# Reshaping a nanobody against a Thermofilum DUF504 protein

The target, a DUF504 domain-containing protein from Thermofilum sp.: MAVSGARRNPLRNLLIRLVWDSSLNPGDYVISFRSRGAPSGVEAVRGDALEKVYLRGFEARVGGRVRYIPFHRVVEVRNEATGEVLYSSRKALEEK

The starting binder, a 124-residue nanobody: QVQLVESGGGLVQAGGSLTLSCVASGRTSSLYHMGWFRQAPGKEREFVAAILLLDGITNYADSVKGRFTISRDDAKNTVYLQMNSLKPEETAVYYCAAGGTGRRHRSVDGYAYWGQGTQVTVSS

The predicted pose of the binder on its target:
């Protein structure tokens, strides 16, 4: 495959799996991201709200609207059913 | 505003091979995934294979795994379906599909654009 072997973005790969891998229950996964509009500075969406995953970000349904969220704003991806943290960003965690 | 044109259908003996092509034109840069479906006479259109265009990740119906391969040529805006070890029950019109959300890539309602279909006939 001419394309796939050169890309190593673990967050992107994880989000693609939530959309594409039918063995996963995407509703179990919570994706938290920085948001100025949120009282705590962080918003969350569930994996079953994912629409499309692009090179540098993703679209998800948030509050009835499709929004684009860049990967650099993502703080955490957690499986809520098991408690497992699959992705965590130290840089995003250190910012307000 | 995407047009899809299938080609490569025809008559083939059981156990034989055939390659289908689907050329996409129009506003193709926004396409996320493409797929192949088939419809035998008197049956519902059923999923065969799909590919995520950016990453090349594929999915297959269980009935075709190991025998069919979906692939793409980005330079030609073309998706292929290589069909090996064909069976008479695989006689159907094969449709190319594109667009929609990748979440529903195994369902007819997950695709916005459809080709006219190409007939595949597998003789026993």
């Amino acid at each position: 495959m001419a394309v796939s072997g050169a890309r190593r973005n673990p967050l992107r790969n994880l989000l693609i799996r939530l959309v594409w891998d039918s063995s996963l229950n995407p509703g179990d996964y919570v994706i938290s991201f920085r948001s100025r509009g949120a009282p705590s500075g962080v918003e969350a969406v569930r994996g079953d709200a994912l629409e499309k995953v692009y090179l540098r970000g993703f679209e998800a349904r948030v509050g009835g609207r499709v929004r684009y969220i860049p990967f650099h704003r993502v703080v955490e991806v957690r499986n809520e059913a098991t408690g497992e943290v699959l992705y965590s960003s130290r840089k995003a965690l250190e910012e307000k | 505003q995407v047009q899809l044109v299938e080609s490569g259908g025809g008559l083939v003996q059981a156990g034989g091979s055939l390659t289908l092509s689907c050329v996409a034109s129009g506003r193709t840069s926004s396409l996320y995934h493409m797929g192949w479906f088939r419809q035998a006479p008197g049956k519902e259109r059923e999923f065969v294979a799909a590919i995520l265009l950016l990453d090349g990740i594929t999915n297959y119906a269980d009935s075709v795994k190991g025998r069919f391969t979906i692939s793409r040529d980005d330079a030609k805006n073309t998706v292929y379906l290589q069909m090996n070890s064909l069976k008479p029950e695989e006689t159907a019109v094969y449709y190319c599909a594109a667009g929609g959300t990748g979440r529903r890539h195994r369902s007819v309602d997950g695709y916005a654009y459809w080709g006219q279909g190409t007939q595949v006939t597998v003789s026993s």

The target site combines helical residues (R12, L15, I16, V19, W20, D48), strand residues (E51, K52, V53) and loop residues (S22, L50, Y54). Numbering runs sequentially along each chain, without an antibody scheme.

All structures and binding effects here are computed predictions, not laboratory measurements. The starting nanobody has no reliable pose on the target, and each mutant is built on, and compared with, the best design so far.

## Mutant 1: G100K and G102M

So here's the deal with this CDR3 pair: it is predicted to bind better. A defined pose appears, with binder M102 lying against target I16, V19, W20 and L50 through V53. Its backbone hydrogen-bonds to W20 and to the backbone of E51.

Flexible, nonpolar methionine suits this largely greasy patch. Binder K100 only grazes target K52, so M102 looks like the main contributor, though the two arrive together. Both carry forward.

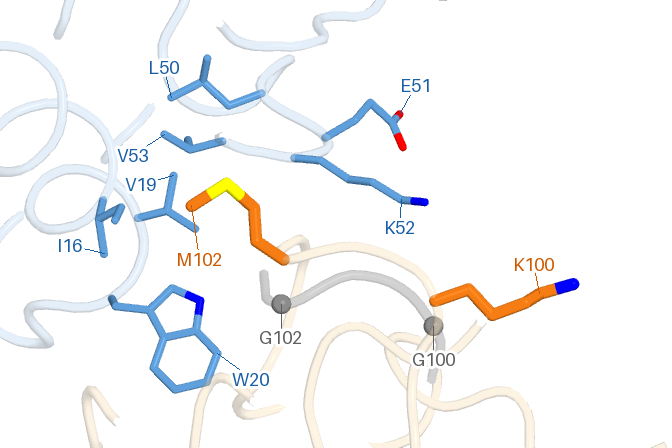
G102M and G100K near target I16, V19, W20 and L50 through V53, with old side chains gray, new ones orange and target residues blue. In every panel, a dashed line is a polar contact in that particular model; the discussion ignores those that don't recur across predictions.

## Mutant 2: D55E and H105W

When D55E and H105W are applied, contact with the target should strengthen. In CDR2, the longer E55 keeps the salt bridge to target R12, adds one to R8 and leans on I16. In CDR3, histidine rested on target W20, while the larger W105 also covers S22 and hydrogen-bonds to the V19 backbone.

Extra reach may help at both positions, even though binder I57 slips off target I16 and binder N59 stops packing on W20. Both substitutions stay.

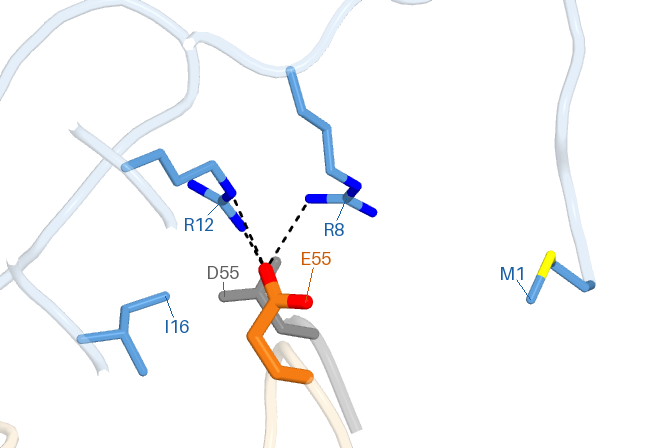
D55E with target R8, R12 and I16.

## Mutant 3: A50G and L52F

The predicted effect of these CDR2 substitutions on binding is a large reduction, and no reliable pose remains. Binder A50 and L52 both sat against target W20, with L52 also touching I16. Glycine removes a supporting methyl group and phenylalanine adds a rigid ring, so either could spoil the fit. Neither is kept.

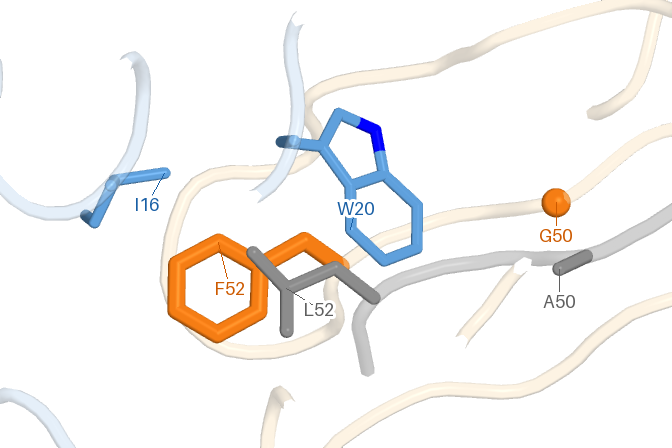
L52F and A50G beside target I16 and W20.

## Mutant 4: M102G and W105F

This variant's modelled grip is far looser than before, with no dependable pose. Glycine strips away the CDR3 side chain that spanned target helix and strand. Phenylalanine lacks the ring NH that tryptophan can offer the target's V19 backbone. Both losses are plausible causes, and the pair is dropped.

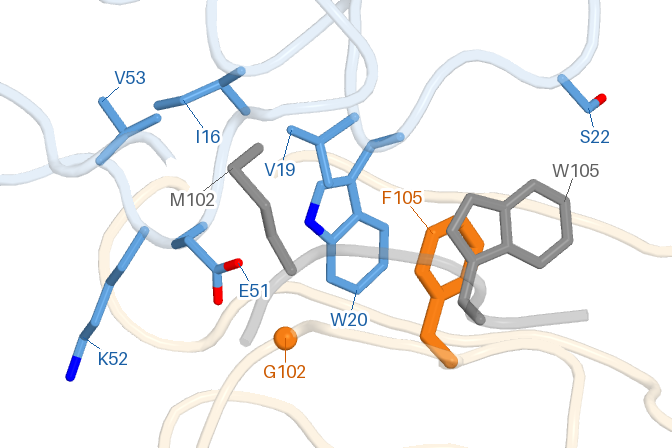
M102G and W105F with target I16, V19, W20, S22 and E51 through V53.

## Mutant 5: L52T

Predicted consequence of L52T: greatly weakened binding. This CDR2 substitution alone is enough to lose the pose. Threonine is shorter and more polar than leucine, and probably cannot fill the nonpolar space against target I16 and W20. Leucine stays.

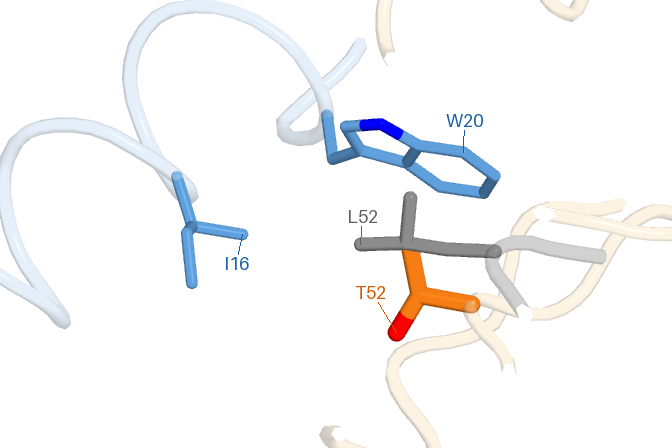
L52T next to target I16 and W20.

## Mutant 6: Y32E

The deal with Y32E is that it should bind far worse. In CDR1, tyrosine lay against target K52 and hydrogen-bonded to the V53 backbone, whereas glutamate yields no trustworthy pose. An acid near a lysine sounds attractive, but the ring's broad surface seems to matter more. The substitution is discarded.

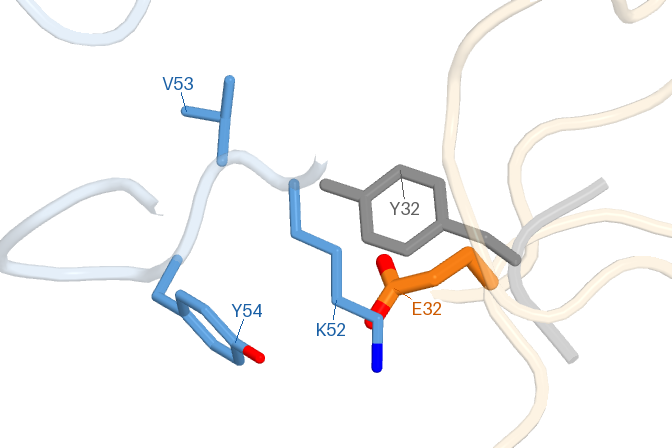
Y32E near target K52, V53 and Y54.

## Mutant 7: Y32F

With Y32F applied, binding is expected to weaken. Binder F32 still rests on target K52 and now touches Y54, but it has no hydroxyl for the V53 backbone. Binder E55 also loses target R8, and binder M102 stops packing on W20 and E51.

A ring seems enough to preserve a pose, though this one no longer engages V53. Tyrosine stays.

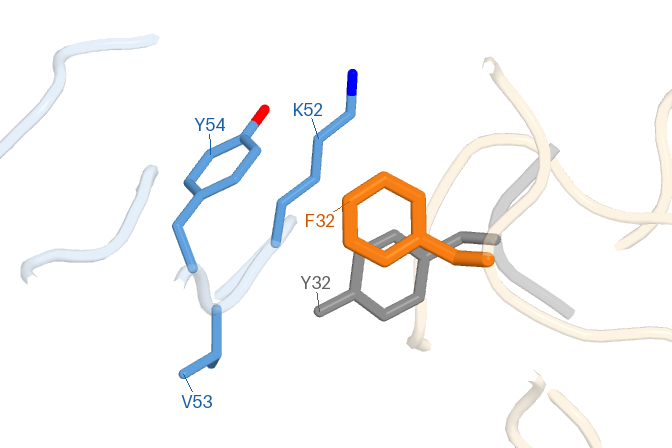
Y32F with target K52, V53 and Y54.

## Mutant 8: K100E and R103K

The computed effect of this CDR3 pair is a reduction in binding. Binder position 100 only brushes target K52 with either charge. Binder R103 had hydrogen-bonded to the target's D48 backbone and lain along L50 and E51.

Lysine gains a salt bridge with E51, but gives up D48 and L50 and brings its positive charge near target R61. That looks like a poor trade, although K100E may contribute. Neither carries forward.

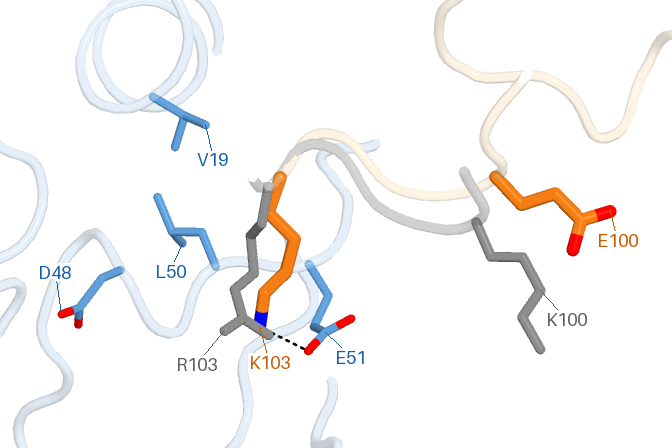
R103K and K100E, with target V19, D48, L50 and E51.

## Mutant 9: L52I and N59S

The predicted grip of this CDR2 variant is much looser. Binder I52 still touches target I16 and W20, as leucine did. The shorter S59 touches W20 but loses asparagine's hydrogen bond to its backbone, and binder E55 lets go of target R8.

The missing bonds or isoleucine's different branching could be responsible. Both substitutions are dropped.

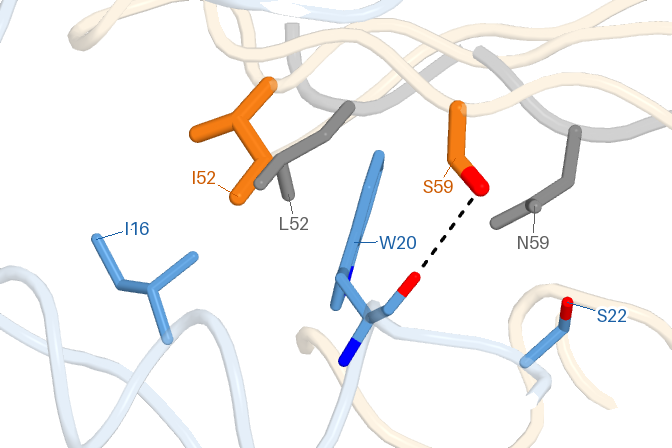
L52I and N59S beside target I16, W20 and S22.

## Mutant 10: I51G and T101V

Expected consequence of I51G with T101V: weakened binding. The direct contacts explain little, since CDR2 position 51 still skims target W20 and CDR3 position 101 still rests on target E51.

Nearby, binder M102 trades target W20 for L50, and binder R103 loses its bond to the D48 backbone. Removing isoleucine may loosen the nanobody's own packing. The pair is not kept.

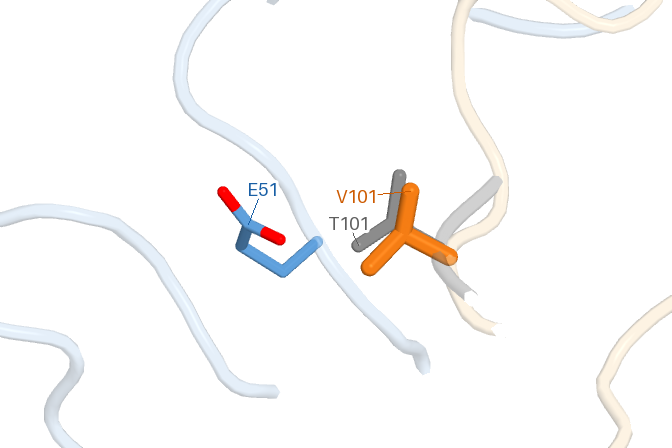
T101V against target E51.

## Mutant 11: Y32S and R106D

Here's the deal with Y32S plus R106D: predicted binding is far worse. Little S32 in CDR1 holds none of tyrosine's contacts with target K52 and V53. In CDR3, R106 only grazed target S22, and aspartate makes no lasting contact.

Binder M102 also comes off target I16 and V19, and binder E55 off R8. The result fits a need for a ring at 32, though the charge reversal may add to it. Both are discarded.

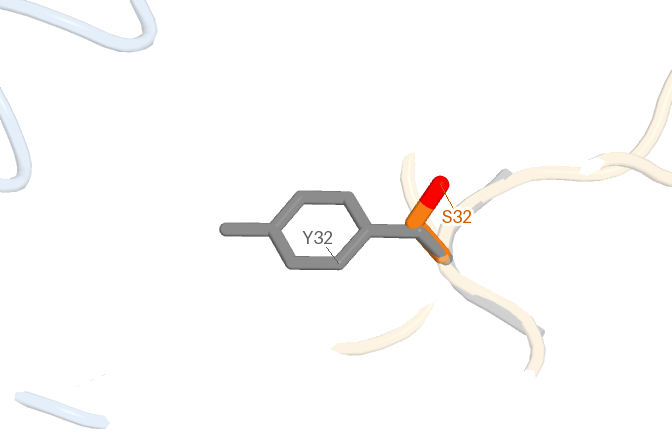
Y32S, with the old binder overlaid on the new pose and no target residue close enough to draw.

## Mutant 12: I57L

When I57L is applied, binding should stay about the same. In CDR2, isoleucine rested on target W20, while leucine only brushes I16 and W20. Binder M102 picks up target L50 and stops packing on W20, E51 and K52. Position 57 apparently tolerates a similar nonpolar shape, but with no gain, isoleucine stays.

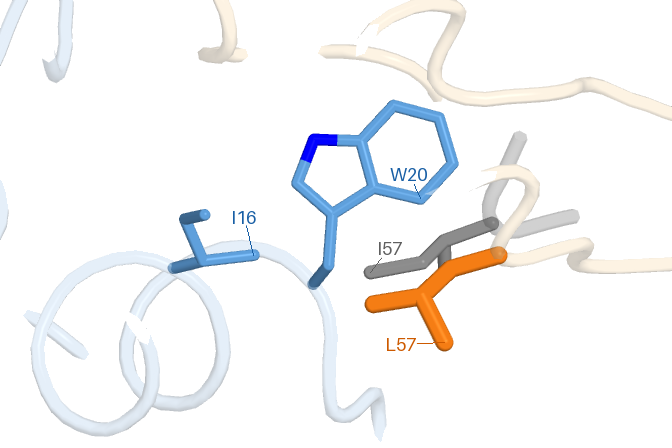
I57L near target I16 and W20.

## Mutant 13: L54H and R103E

The modelled effect of this pair is a steep drop in binding, with no reliable pose. In CDR2, L54 had only light contact with target R12 and V53. In CDR3, glutamate cannot donate arginine's hydrogen bond to the target's D48 backbone, and it puts negative charge near D48 and E51. Repulsion is a likely explanation, though L54H is not tested alone. Neither is kept.

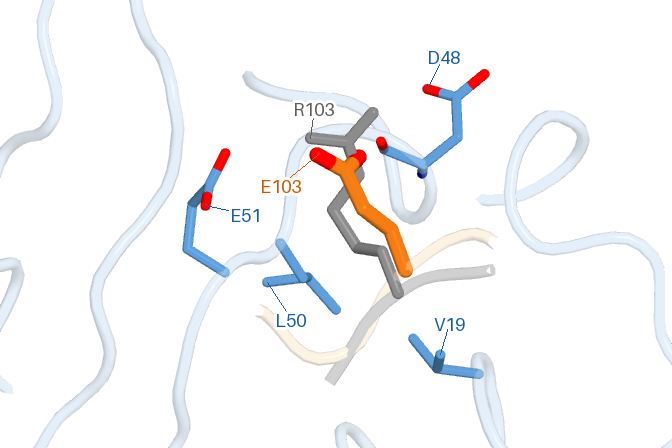
R103E overlaid on the earlier design's pose, with target V19, D48, L50 and E51.

## Mutant 14: R104G

The R104G variant's predicted grip is far tighter than before. Neither arginine nor glycine at this CDR3 position holds any lasting target contact, so the effect appears indirect. Binder M102 moves its packing from target W20 to L50, and binder R103 switches its hydrogen bond from the D48 backbone to that of L50.

Glycine may let the loop settle more comfortably, or losing a positive charge may help. The contacts alone cannot say. R104G carries forward.

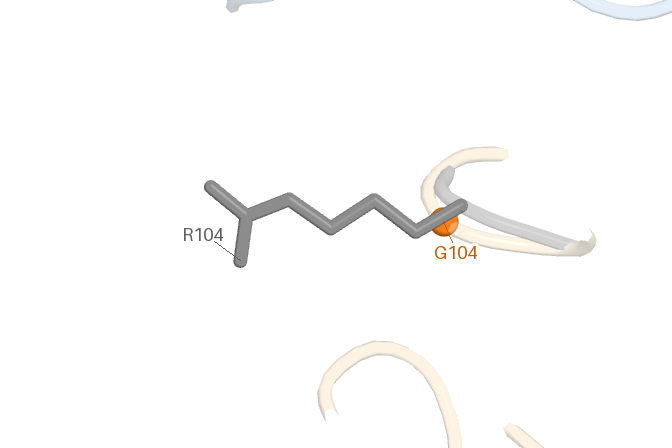
R104G, with no target residue close enough to draw.

## Mutant 15: L52R and N59Y

Computed consequence of these CDR2 substitutions: severely weakened binding and no dependable pose. Binder L52 lay against target W20, and binder N59 hydrogen-bonded to its backbone. Arginine brings charge to a nonpolar contact, while tyrosine replaces a compact amide with a bulky ring. Either could disrupt the fit, and both are dropped.

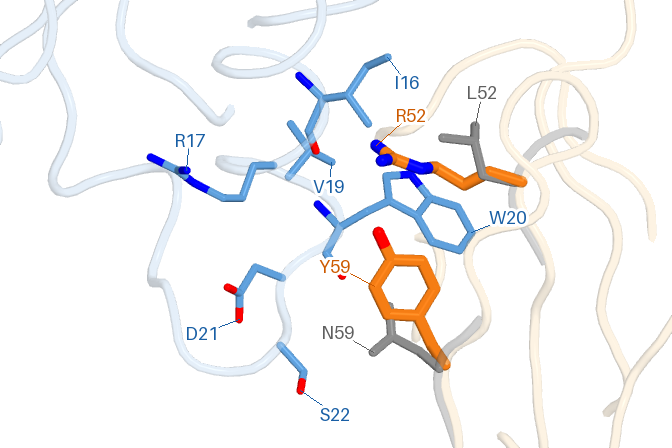
L52R and N59Y overlaid on the earlier design's pose, with target I16, R17 and V19 through S22.

## Mutant 16: Y32R and T101Y

The deal with this pair is much worse predicted binding, and the pose is lost. In CDR1, arginine replaces the ring that engaged target K52 and V53, and may repel that lysine. In CDR3, tyrosine could crowd the spot where threonine met target E51. Neither carries forward.

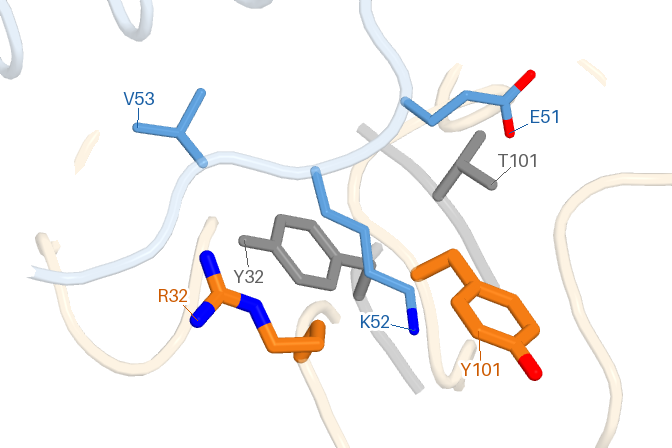
Y32R and T101Y near target E51, K52 and V53.

## Mutant 17: H33F and M102Y

When H33F and M102Y are applied, binding should weaken sharply, and no reliable pose emerges. CDR1's H33 rested on target W20, and CDR3's M102 nestled among target V19, L50 and V53. A rigid tyrosine may not fit where methionine bends, and phenylalanine changes both size and polarity beside W20. Both are discarded.

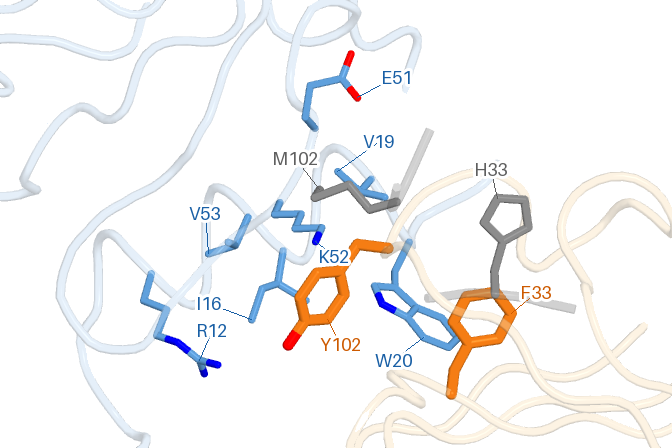
M102Y and H33F with target R12, I16, V19, W20 and E51 through V53.

## Mutant 18: Y32W and L54K

The predicted effect of this pair on binding is an improvement. In CDR1, W32 gives up tyrosine's hydrogen bond but spreads across target K52, V53 and Y54. That bond is apparently dispensable here, perhaps because the larger ring covers V53 instead.

In CDR2, leucine rested on target R12, and K54 now places a like charge beside it. Tryptophan therefore seems the likelier source of the gain, though neither substitution is isolated. Both stay.

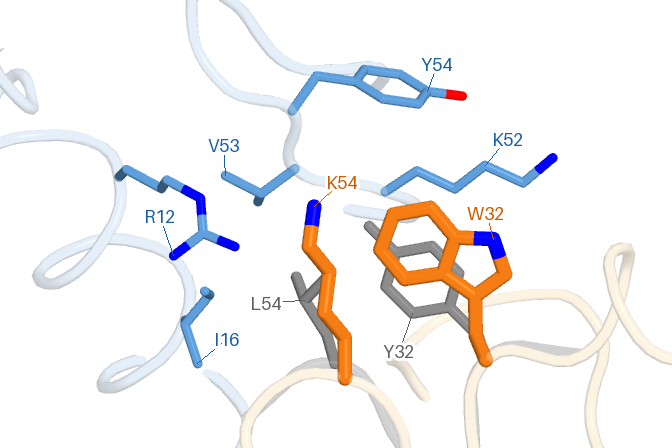
Y32W and L54K with target R12, I16, K52, V53 and Y54.

## Mutant 19: L52V and W105N

This variant's computed grip is far looser, with no trustworthy pose. In CDR2, valine shortens the side chain that met target W20. In CDR3, asparagine could in principle hydrogen-bond to the target's V19 backbone, but cannot match tryptophan's coverage of W20 and S22. Lost packing around W20 is the likely cause, and the pair is dropped.

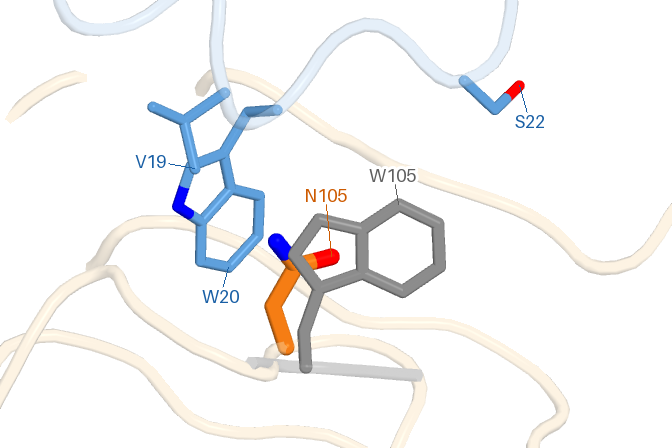
W105N beside target V19, W20 and S22.

## What this target wants

Mutant 18 is the best design overall, carrying Y32W, L54K, D55E, G100K, G102M, R104G and H105W. It has a confidently modelled interface and is predicted to bind far better than the start.

Its sequence: QVQLVESGGGLVQAGGSLTLSCVASGRTSSLWHMGWFRQAPGKEREFVAAILLKEGITNYADSVKGRFTISRDDAKNTVYLQMNSLKPEETAVYYCAAGKTMRGWRSVDGYAYWGQGTQVTVSS

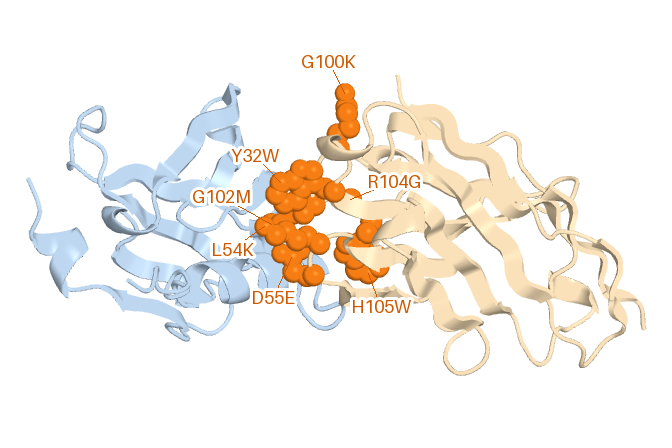
The whole final complex, with the target pale blue, the binder pale orange and side chains that differ from the start as orange spheres.

The predictions favor a snug enclosure around target W20, built from binder H33, A50, L52, I57 and W105, with N59 hydrogen-bonding to its backbone. Leucine is preferred at 52, where every mutant with a replacement fares far worse, although only threonine is tested alone.

In CDR3, they favor flexible, nonpolar M102 among target I16, V19, L50 and V53, with its backbone bonded to target W20 and E51. Next to it, R103 reaches the target's D48 and L50 backbones, and glycine at 104 helps without a contact of its own. At the edges, they favor a large aromatic at binder 32 over target K52 through Y54, and glutamate at binder 55 facing target R12.

The predictions argue against small or charged residues at binder 32, shorter or polar ones at 52, and probably an acid at 103. Shrinking 102 or 105, or forcing a ring into 102, also looks risky, though that evidence comes from paired substitutions.